The target is an SMI1/KNR4 family protein from Bacteroidota, possibly one domain of a longer chain. Its binding site spans loops and strands, with exposed hydrophobic side chains bordered by polar and acidic ones.

Target sequence: MLKLKELREKWVIENTLYGSAADPEYLRSFQKENNVIIPEDLMTYFKSLNGTGGECTNELYEFYSIDRIVKVKDEFKNKKGIPDYKGLLAINEISKLYVFANFTFDLFVYAIKLYPDFSDENEVYILCGEKYQKIANSFSEFVELYLNDAKELYFPTRE

Starting minibinder, 74 residues: MSKWEKILEEFRDFFDEAYEEYEENKEDFTDFYFELEEEFRAFLEEISDMNDPDQPEFAKELKKEFKEFIDEFR

This is the structural model for those sequences.
Amino acid sequence: MLKLKELREKWVIENTLYGSAADPEYLRSFQKENNVIIPEDLMTYFKSLNGTGGECTNELYEFYSIDRIVKVKDEFKNKKGIPDYKGLLAINEISKLYVFANFTFDLFVYAIKLYPDFSDENEVYILCGEKYQKIANSFSEFVELYLNDAKELYFPTRE
Amino acid sequence: MSKWEKILEEFRDFFDEAYEEYEENKEDFTDFYFELEEEFRAFLEEISDMNDPDQPEFAKELKKEFKEFIDEFR
Repeated sequence: MLKLKELREKWVIENTLYGSAADPEYLRSFQKENNVIIPEDLMTYFKSLNGTGGECTNELYEFYSIDRIVKVKDEFKNKKGIPDYKGLLAINEISKLYVFANFTFDLFVYAIKLYPDFSDENEVYILCGEKYQKIANSFSEFVELYLNDAKELYFPTRE
Repeated sequence: MSKWEKILEEFRDFFDEAYEEYEENKEDFTDFYFELEEEFRAFLEEISDMNDPDQPEFAKELKKEFKEFIDEFR
């Protein structure tokens, strides 16, 4: 289901394959500290590519390594500017979302819902300032959108 | 002045002018960001067309310049 090979090939072509496999111990600690279960597709991704290594792609996507994965509220609570994400911090629907990527330096932010127990779905949202929308039901589905440059990745086109 | 230095100067000039128009015309910030991203891709193509072995370093530097511009804009 996760198109990991295709994702790797894309980042090789773009000279942005800079991430390195996450430490399994760090992944276990992340789950314990946050009281969440990382779904198997996202776990496989962290154990292999684990983001774009602090770089963005030529399309200006940055995928985060596990050490940068934080709740939306923690990422933006002390940040000002445009887009202004502070209006989302009080919204219950986004409270369990963890930021894992951005487009064009936080113009759009992509976040995944993580649960304390096993879940059949881990919803992915696009965020743009105070606007948000669910665009996928798993990390694997989000990667499919990304590899196809799907319009769901671009909030304004979904009006 | 090298080709790279000219590209970097043009990039900086473009972004300064685009910011001034954004402020003056009170543009939507999403349209503004997409305009910047589109032109950034054009500059990346110019770097690729140089056929210089340092292309990856130039591209990385251009991304850094873009990020610094956005950080000042915010």

The binder meets this site mainly through its second and third helices. Nothing here is measured in a lab: the structures are computed, and each effect is judged from a model's assessment of the interface. Every trial alters the baseline, the best design so far, and all substitutions are in the binder.

## Trial 1: Four interface positions

In helix 2, binder Phe40 and Leu44 rest on target Leu60 and Asn58. In helix 3, Lys67 and Phe73 rest on target Phe105 and Ile82. Does F40V/L44Y/K67I/F73Q tighten or loosen the modelled complex?

It loosens it greatly, and the model cannot place the binder reliably. Removing two aromatic rings may cost too much hydrophobic packing, but no single substitution can be blamed.

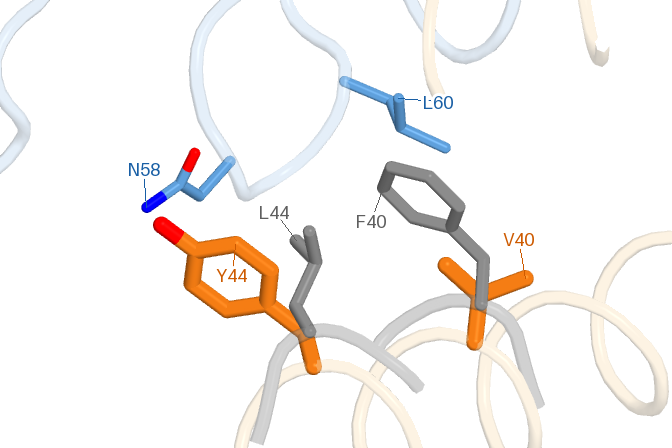
L44Y and F40V, laid onto the earlier pose beside target Asn58 and Leu60, with old side chains gray, new ones orange and target residues blue. Throughout, dashed lines are the polar contacts of just the one model drawn; some don't hold up in repeat predictions, and the text doesn't count them.

## Trial 2: Positions 22 and 34

Binder Tyr22, in helix 1, grazes target Ile82, while Phe34, in helix 2, lies against target Phe103, Phe108 and Tyr154. What is the net effect of Y22F/F34S on predicted binding?

A large loss. Phe22 makes no lasting contact, Ser34 only brushes target Leu107 and Thr157, and binder Phe29 loses most of its packing. Binder Glu37 and Arg41 gain contacts without compensating. A small polar serine probably cannot fill the aromatic patch, though it is not tested alone.

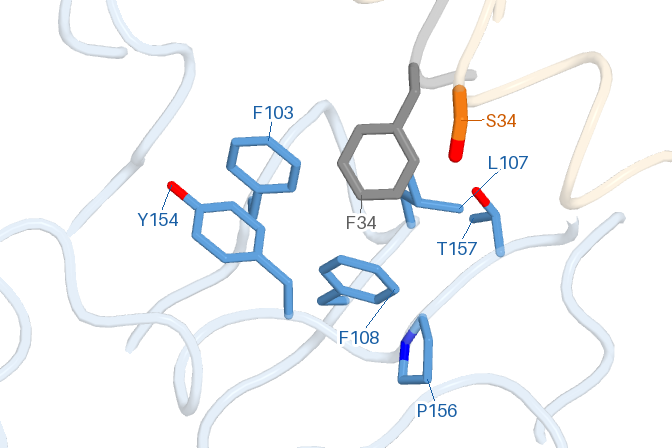
F34S with target Phe103, Phe108 and Tyr154.

## Trial 3: Position 64

Binder Lys64, in helix 3, has no consistent target partner. Does K64H raise predicted binding?

It doesn't; the prediction is about flat. His64 hydrogen-bonds to target Glu55, and binder Phe34 picks up target Leu107. A hydrogen bond at the rim may add little because water competes for both partners.

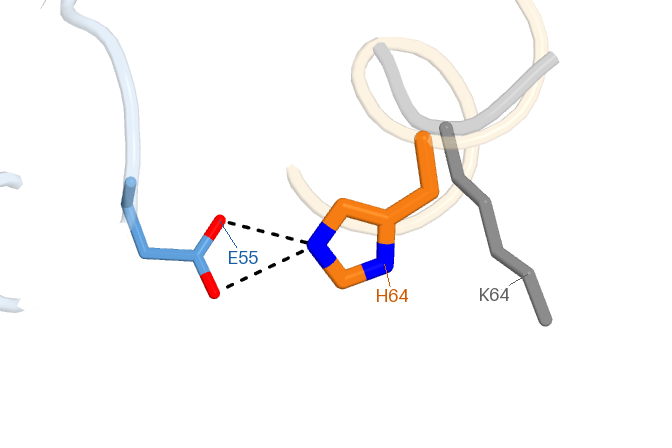
K64H with target Glu55.

## Trial 4: Position 59

Binder Ala59, also in helix 3, makes no regular contact with the target. Does A59I damage predicted binding?

It doesn't; predicted binding improves, and A59I joins the baseline. Ile59 just reaches target Asn58, binder Thr30 gains target Thr157, and binder Arg41 draws back from target Glu59. These small changes hardly explain the gain, although the larger side chain might steady the binder's helices.

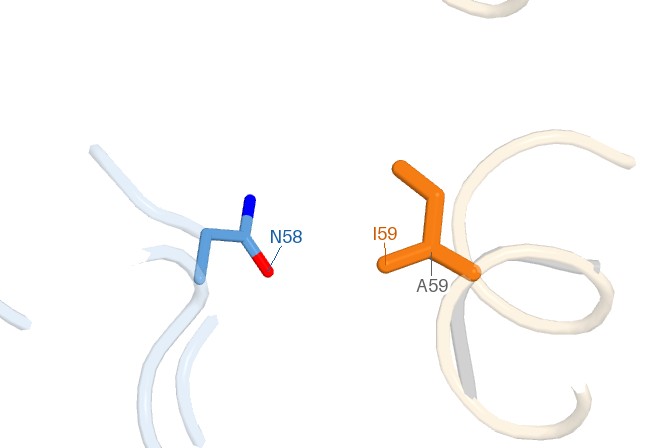
A59I with target Asn58.

## Trial 5: Positions 41 and 67

Binder Arg41, in helix 2, now only skims target Glu59, and Lys67 lies on target Phe105. How does R41Q/K67R change predicted affinity?

It probably raises it, and both substitutions are kept. Gln41 hydrogen-bonds to the backbone of target Asn58, while Arg67 stays on Phe105. Glutamine's amide may suit that loop, and arginine's flat charged group is a good partner for an aromatic ring. Either could be responsible.

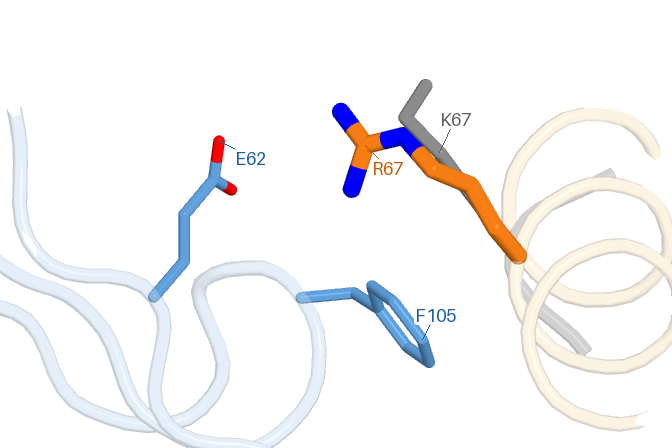
K67R with target Glu62 and Phe105.

## Trial 6: Positions 34, 35, 37 and 60

Binder Phe34 covers target Phe103, Leu107, Phe108 and Tyr154, and Glu35 has no partner. Binder Glu37 touches target Leu60, and Lys60 forms a salt bridge with target Glu55. Would F34Y/E35D/E37Y/K60L be preferred over the baseline?

No; neither is predicted to bind better. Tyr34 packs against target Phe108 and Thr157 and hydrogen-bonds to the Phe155 backbone. Tyr37 spreads over target Glu59, Leu60 and Phe103, Leu60 of the binder touches target Glu55, and Asp35 stays free. Gains and losses may cancel.

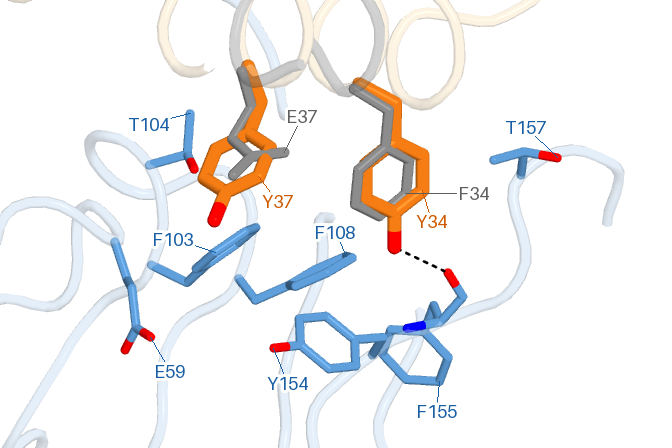
F34Y and E37Y with target Glu59, Phe103, Phe108 and Phe155.

## Trial 7: Position 64 again

Binder Lys64 still lacks a partner in the updated baseline. Does K64H tighten or loosen the modelled complex now?

Neither; it is essentially unchanged. This time His64 makes no lasting contact, suggesting that its earlier hydrogen bond was incidental.

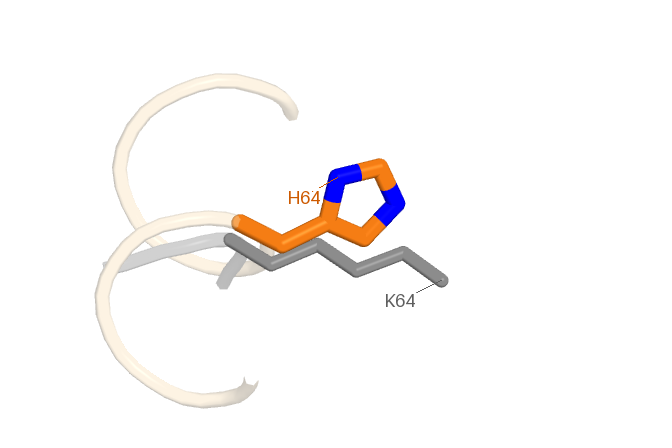
K64H, with no target residue near enough to draw.

## Trial 8: Positions 16 and 66

Binder Asp16, in helix 1, is clear of the target, while Phe66, in helix 3, sits against target Leu60 and Phe105. What does D16A/F66L do to predicted binding overall?

It has no clear net effect, so the baseline stays. Ala16 remains out of contact, Leu66 keeps both partners, and binder Arg74 adds packing against target Ile82. A hydrophobic side chain without a ring seems sufficient at position 66.

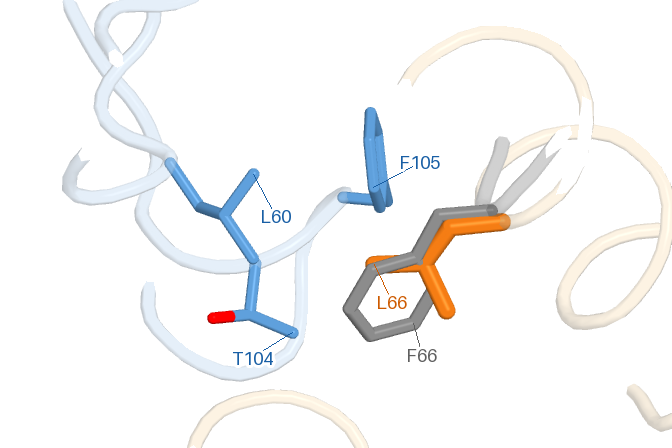
F66L with target Leu60 and Phe105.

## Trial 9: Positions 29 and 37

In helix 2, binder Phe29 spans target Ile82, Pro83, Leu107 and Cys128, and Glu37 touches target Leu60. Does F29V/E37H raise predicted binding?

It doesn't; it lowers it. His37 keeps target Leu60, adds Phe103 and hydrogen-bonds to the Glu59 backbone, but Val29 reaches only Ile82. The packing lost with the short valine probably outweighs anything histidine adds.

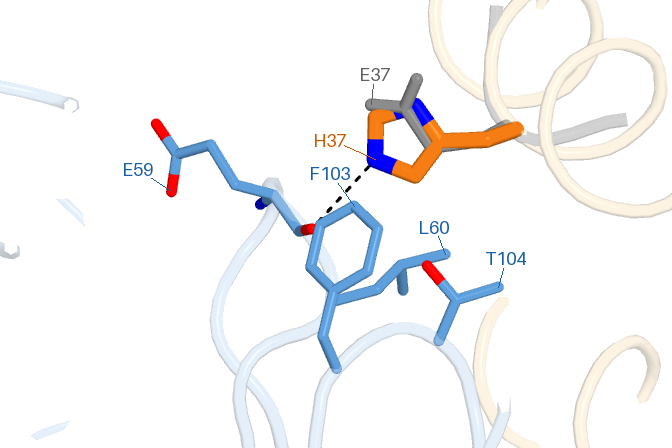
E37H with target Glu59, Leu60 and Phe103.

## Trial 10: Positions 40 and 67

Binder Phe40 leans on target Leu60, and Arg67 on target Phe105. Does F40L/R67Y harm predicted binding?

It does, severely, leaving no dependable model of the complex. Leucine may not replace the broad ring at 40, or tyrosine may fit poorly where a flexible, positive side chain sat. The pair does not separate these possibilities.

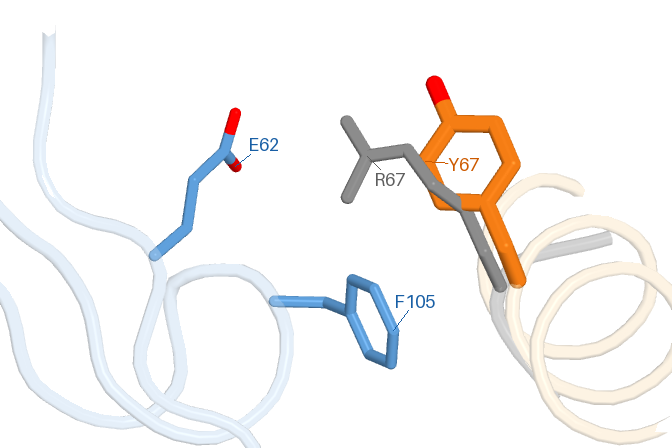
R67Y with target Glu62 and Phe105.

## Trial 11: Positions 40 and 63

Binder Phe40 contacts target Leu60. Lys63, in helix 3, lies along target Cys56 and Asn58, hydrogen-bonding to Asn58 and the Cys56 backbone. How does F40V/K63Q change predicted affinity?

It probably lowers it sharply, and again the binder finds no reliable placement. All three variants with this result replace Phe40, which casts suspicion on that change. Here the shorter, neutral glutamine may also fail to reproduce lysine's hydrogen bonds.

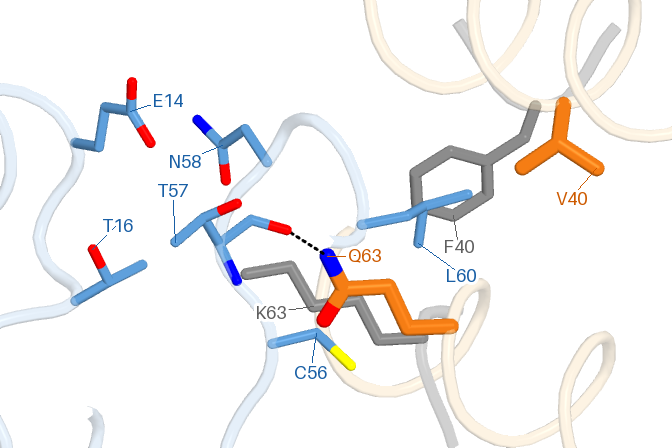
K63Q and F40V with target Cys56, Asn58 and Leu60.

## Trial 12: Positions 33 and 67

Binder Tyr33, in helix 2, packs against target Thr104 and Leu107 and hydrogen-bonds to the Ile82 backbone. Binder Arg67 rests on target Phe105. Would the model prefer Y33L/R67K for engaging the target?

No, the baseline is predicted to bind better. Lys67 keeps Phe105, but Leu33 holds only Leu107, and binder Thr30 takes over target Pro83, Leu107 and Cys128 from Phe29. Losing the ring may unsettle this part of helix 2, though the return to lysine could also contribute.

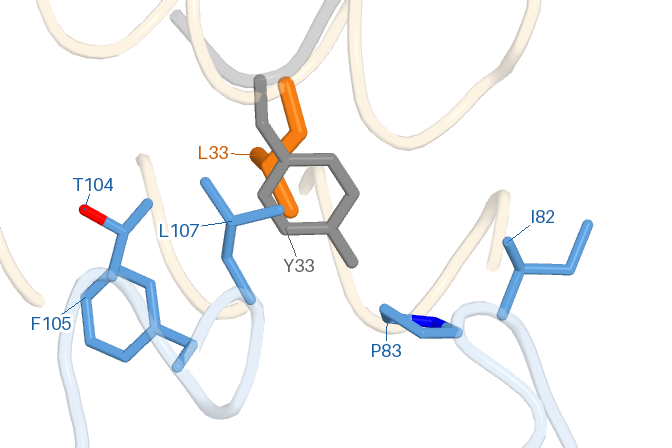
Y33L with target Ile82, Thr104 and Leu107.

## Trial 13: Positions 30, 33, 60 and 66

In helix 2, binder Thr30 grazes target Leu107 and Cys128, and Tyr33 contacts target Ile82, Thr104 and Leu107. In helix 3, Lys60 pairs with target Glu55, and Phe66 meets target Leu60 and Phe105. Does T30I/Y33F/K60R/F66L tighten or loosen the modelled complex?

It tightens it, and all four enter the baseline. Ile30 settles against target Phe108, Cys128 and Phe155. Phe33 keeps its packing without the hydrogen bond, Arg60 touches Glu55 without a salt bridge, and Leu66 retains its partners. Binder Arg74 also engages target Ile82 more closely. Better hydrophobic filling at 30 is a plausible reason, but it is not isolated.

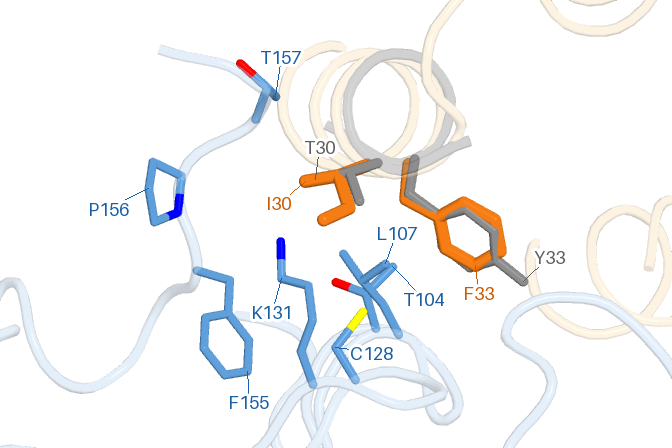
T30I and Y33F with target Thr104, Leu107, Cys128 and Phe155.

## Trial 14: Positions 33 and 74

Binder Phe33 lies on target Thr104 and Leu107. Arg74, the binder's C-terminal residue, packs against target Gly81 and Ile82 and hydrogen-bonds to the backbones of Ile82 and Phe105. What is the net effect of F33Y/R74N on predicted binding?

A net loss. Tyr33 regains its hydrogen bond to Ile82, but Asn74 keeps only the Gly81 contact and a bond to the Ile82 backbone. Binder Phe73 also leaves Ile82. Since earlier baselines carried Tyr33, the likelier cause is that asparagine is too short to bridge the two target loops.

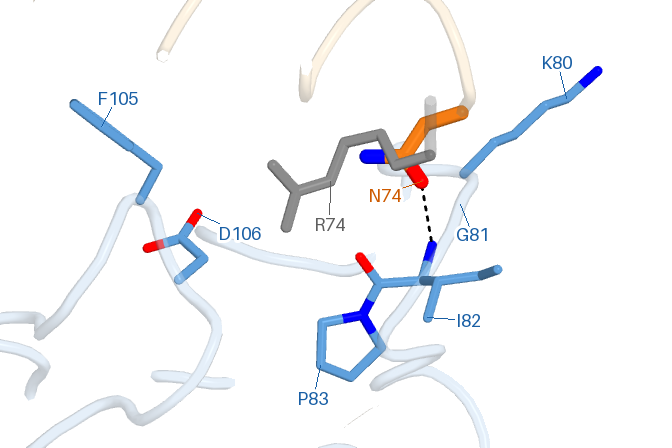
R74N with target Gly81, Ile82 and Phe105.

## Trial 15: Positions 30 and 56

Binder Ile30 sits against target Phe108, Cys128 and Phe155, while Pro56, in helix 3, brushes target Asn15. Does I30V/P56F raise predicted binding?

It doesn't; the prediction holds level. Val30 meets target Leu107, Phe108 and Thr157, and Phe56 packs against Asn15. Binder Arg67 loses a salt bridge that it makes with target Glu62 in the baseline. Valine seems adequate at 30, unless the new ring at 56 masks a loss.

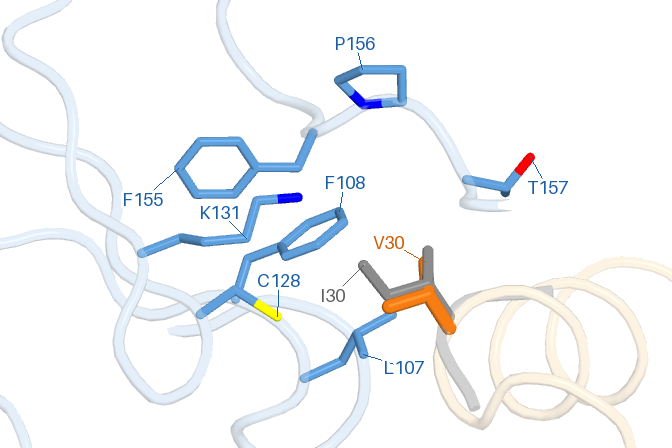
I30V with target Leu107, Phe108, Cys128 and Thr157.

## Trial 16: Position 29

Binder Phe29 still spans target Ile82, Pro83, Leu107 and Cys128. Does F29V on its own damage predicted binding?

It does; predicted binding suffers. Val29 retains only Ile82. Binder Arg60 also leaves target Glu55, and Arg74 loses its backbone-to-backbone bond with Ile82. This single substitution supports the reading of trial 9: the patch appears to need more reach than valine offers.

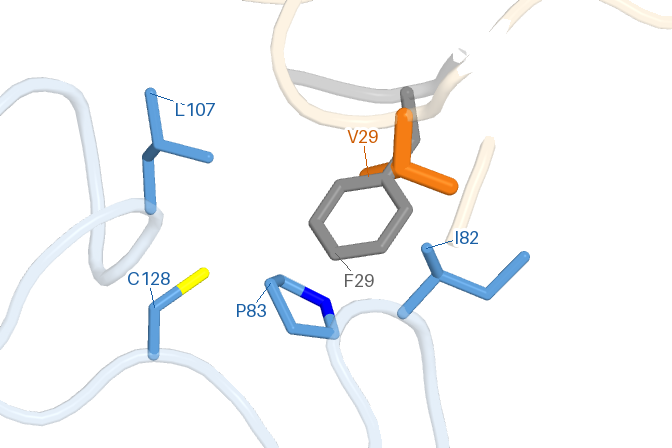
F29V with target Ile82, Pro83, Leu107 and Cys128.

## Trial 17: Positions 31, 67, 70 and 74

Binder Asp31, in helix 2, has no partner. Arg67 and Ile70, in helix 3, lie on target Phe105, with Arg67 also pairing with target Glu62. Binder Arg74 links target Gly81, Ile82 and Phe105. How does D31E/R67L/I70V/R74K change predicted affinity?

It probably lowers it greatly, and the binder shifts on the target. Leu67 and Val70 stay on Phe105, but the salt bridge is gone, and Lys74 merely skims target Lys80 and Gly81. Glu31 comes near the like-charged target Glu159. Lost polar anchors and new repulsion may both contribute.

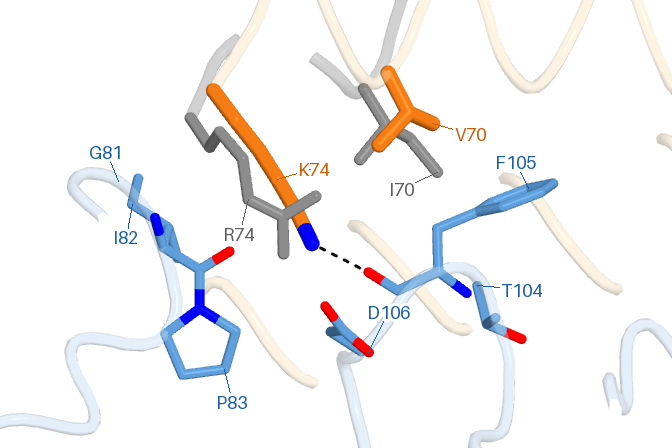
R74K and I70V with target Gly81, Ile82 and Phe105.

## Trial 18: Positions 36 and 38

Neither binder Leu36 nor Glu38, both in helix 2, makes lasting contact with the target. Would L36G/E38D be preferred over the baseline?

No, the baseline is predicted to bind far better. The new residues make no lasting contact either, yet binder Ile30 loses target Phe108, and Phe73 and Arg74 lose contacts with target Ile82. Glycine and aspartate are poorer helix formers than the residues they replace, so the pair probably destabilizes a helix that presents much of the interface.

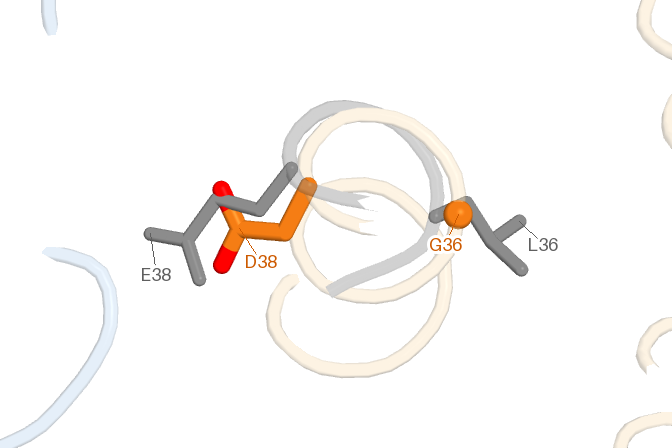
E38D and L36G, with no target residue near enough to draw.

## Trial 19: Position 30

Binder Ile30 rests against target Phe108, Cys128 and Phe155. Does I30L tighten or loosen the modelled complex?

Neither; it is about the same. Leu30 contacts target Leu107, Phe108 and Thr157, as valine did. Binder Phe33 loses target Thr104, and Arg67 loses its salt bridge, at no evident cost. This position seems to accept several aliphatic shapes.

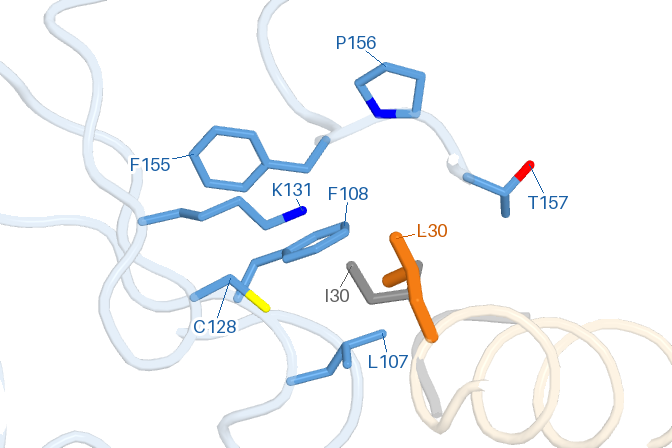
I30L with target Leu107, Phe108, Cys128 and Thr157.

## The resulting design

The best design is the baseline set in trial 13, carrying T30I/Y33F/R41Q/A59I/K60R/F66L/K67R. Its interface is modelled with confidence, and it is predicted to bind far better than the start.

Final sequence: MSKWEKILEEFRDFFDEAYEEYEENKEDFIDFFFELEEEFQAFLEEISDMNDPDQPEFIRELKKELREFIDEFR

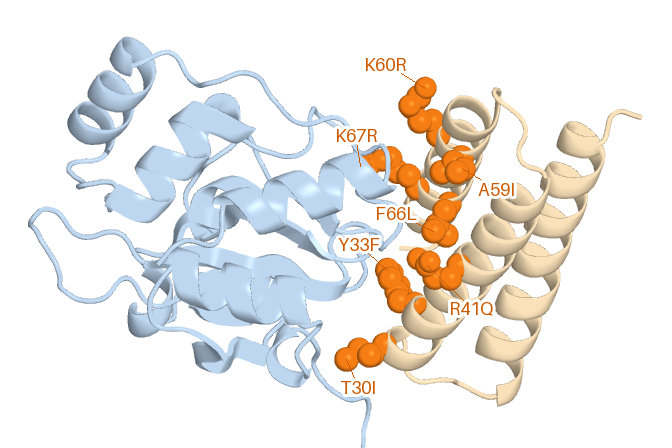
The whole final complex, with the target pale blue, the binder pale orange and side chains that differ from the start as orange spheres.

## What this target wants

The predictions favor a broad hydrophobic face on binder helix 2. Phe29 covers target Ile82, Pro83, Leu107 and Cys128, and its importance is supported by a single substitution. Aromatic rings also appear preferable at binder position 33, beside target Thr104 and Leu107, at 34, on the patch around target Phe108, and at 40, against target Leu60, though that evidence comes from combined changes. Isoleucine, leucine and probably valine all serve at 30.

On helix 3, the favored design surrounds target Phe105 with Leu66, Arg67 and Ile70, with phenylalanine also acceptable at 66. Isoleucine is favored over alanine at 59, for reasons the contacts leave unclear. Binder Gln41 and Lys63 hydrogen-bond to the target loop bearing Cys56 and Asn58, while the long Arg74 reaches the backbones of target Ile82 and Phe105. Binder positions 60 and 64, near target Glu55, look more forgiving.

The predictions argue against shrinking the aromatic side chains of helix 2, shortening or replacing Arg74, and placing poor helix formers in helix 2, even where they do not touch the target.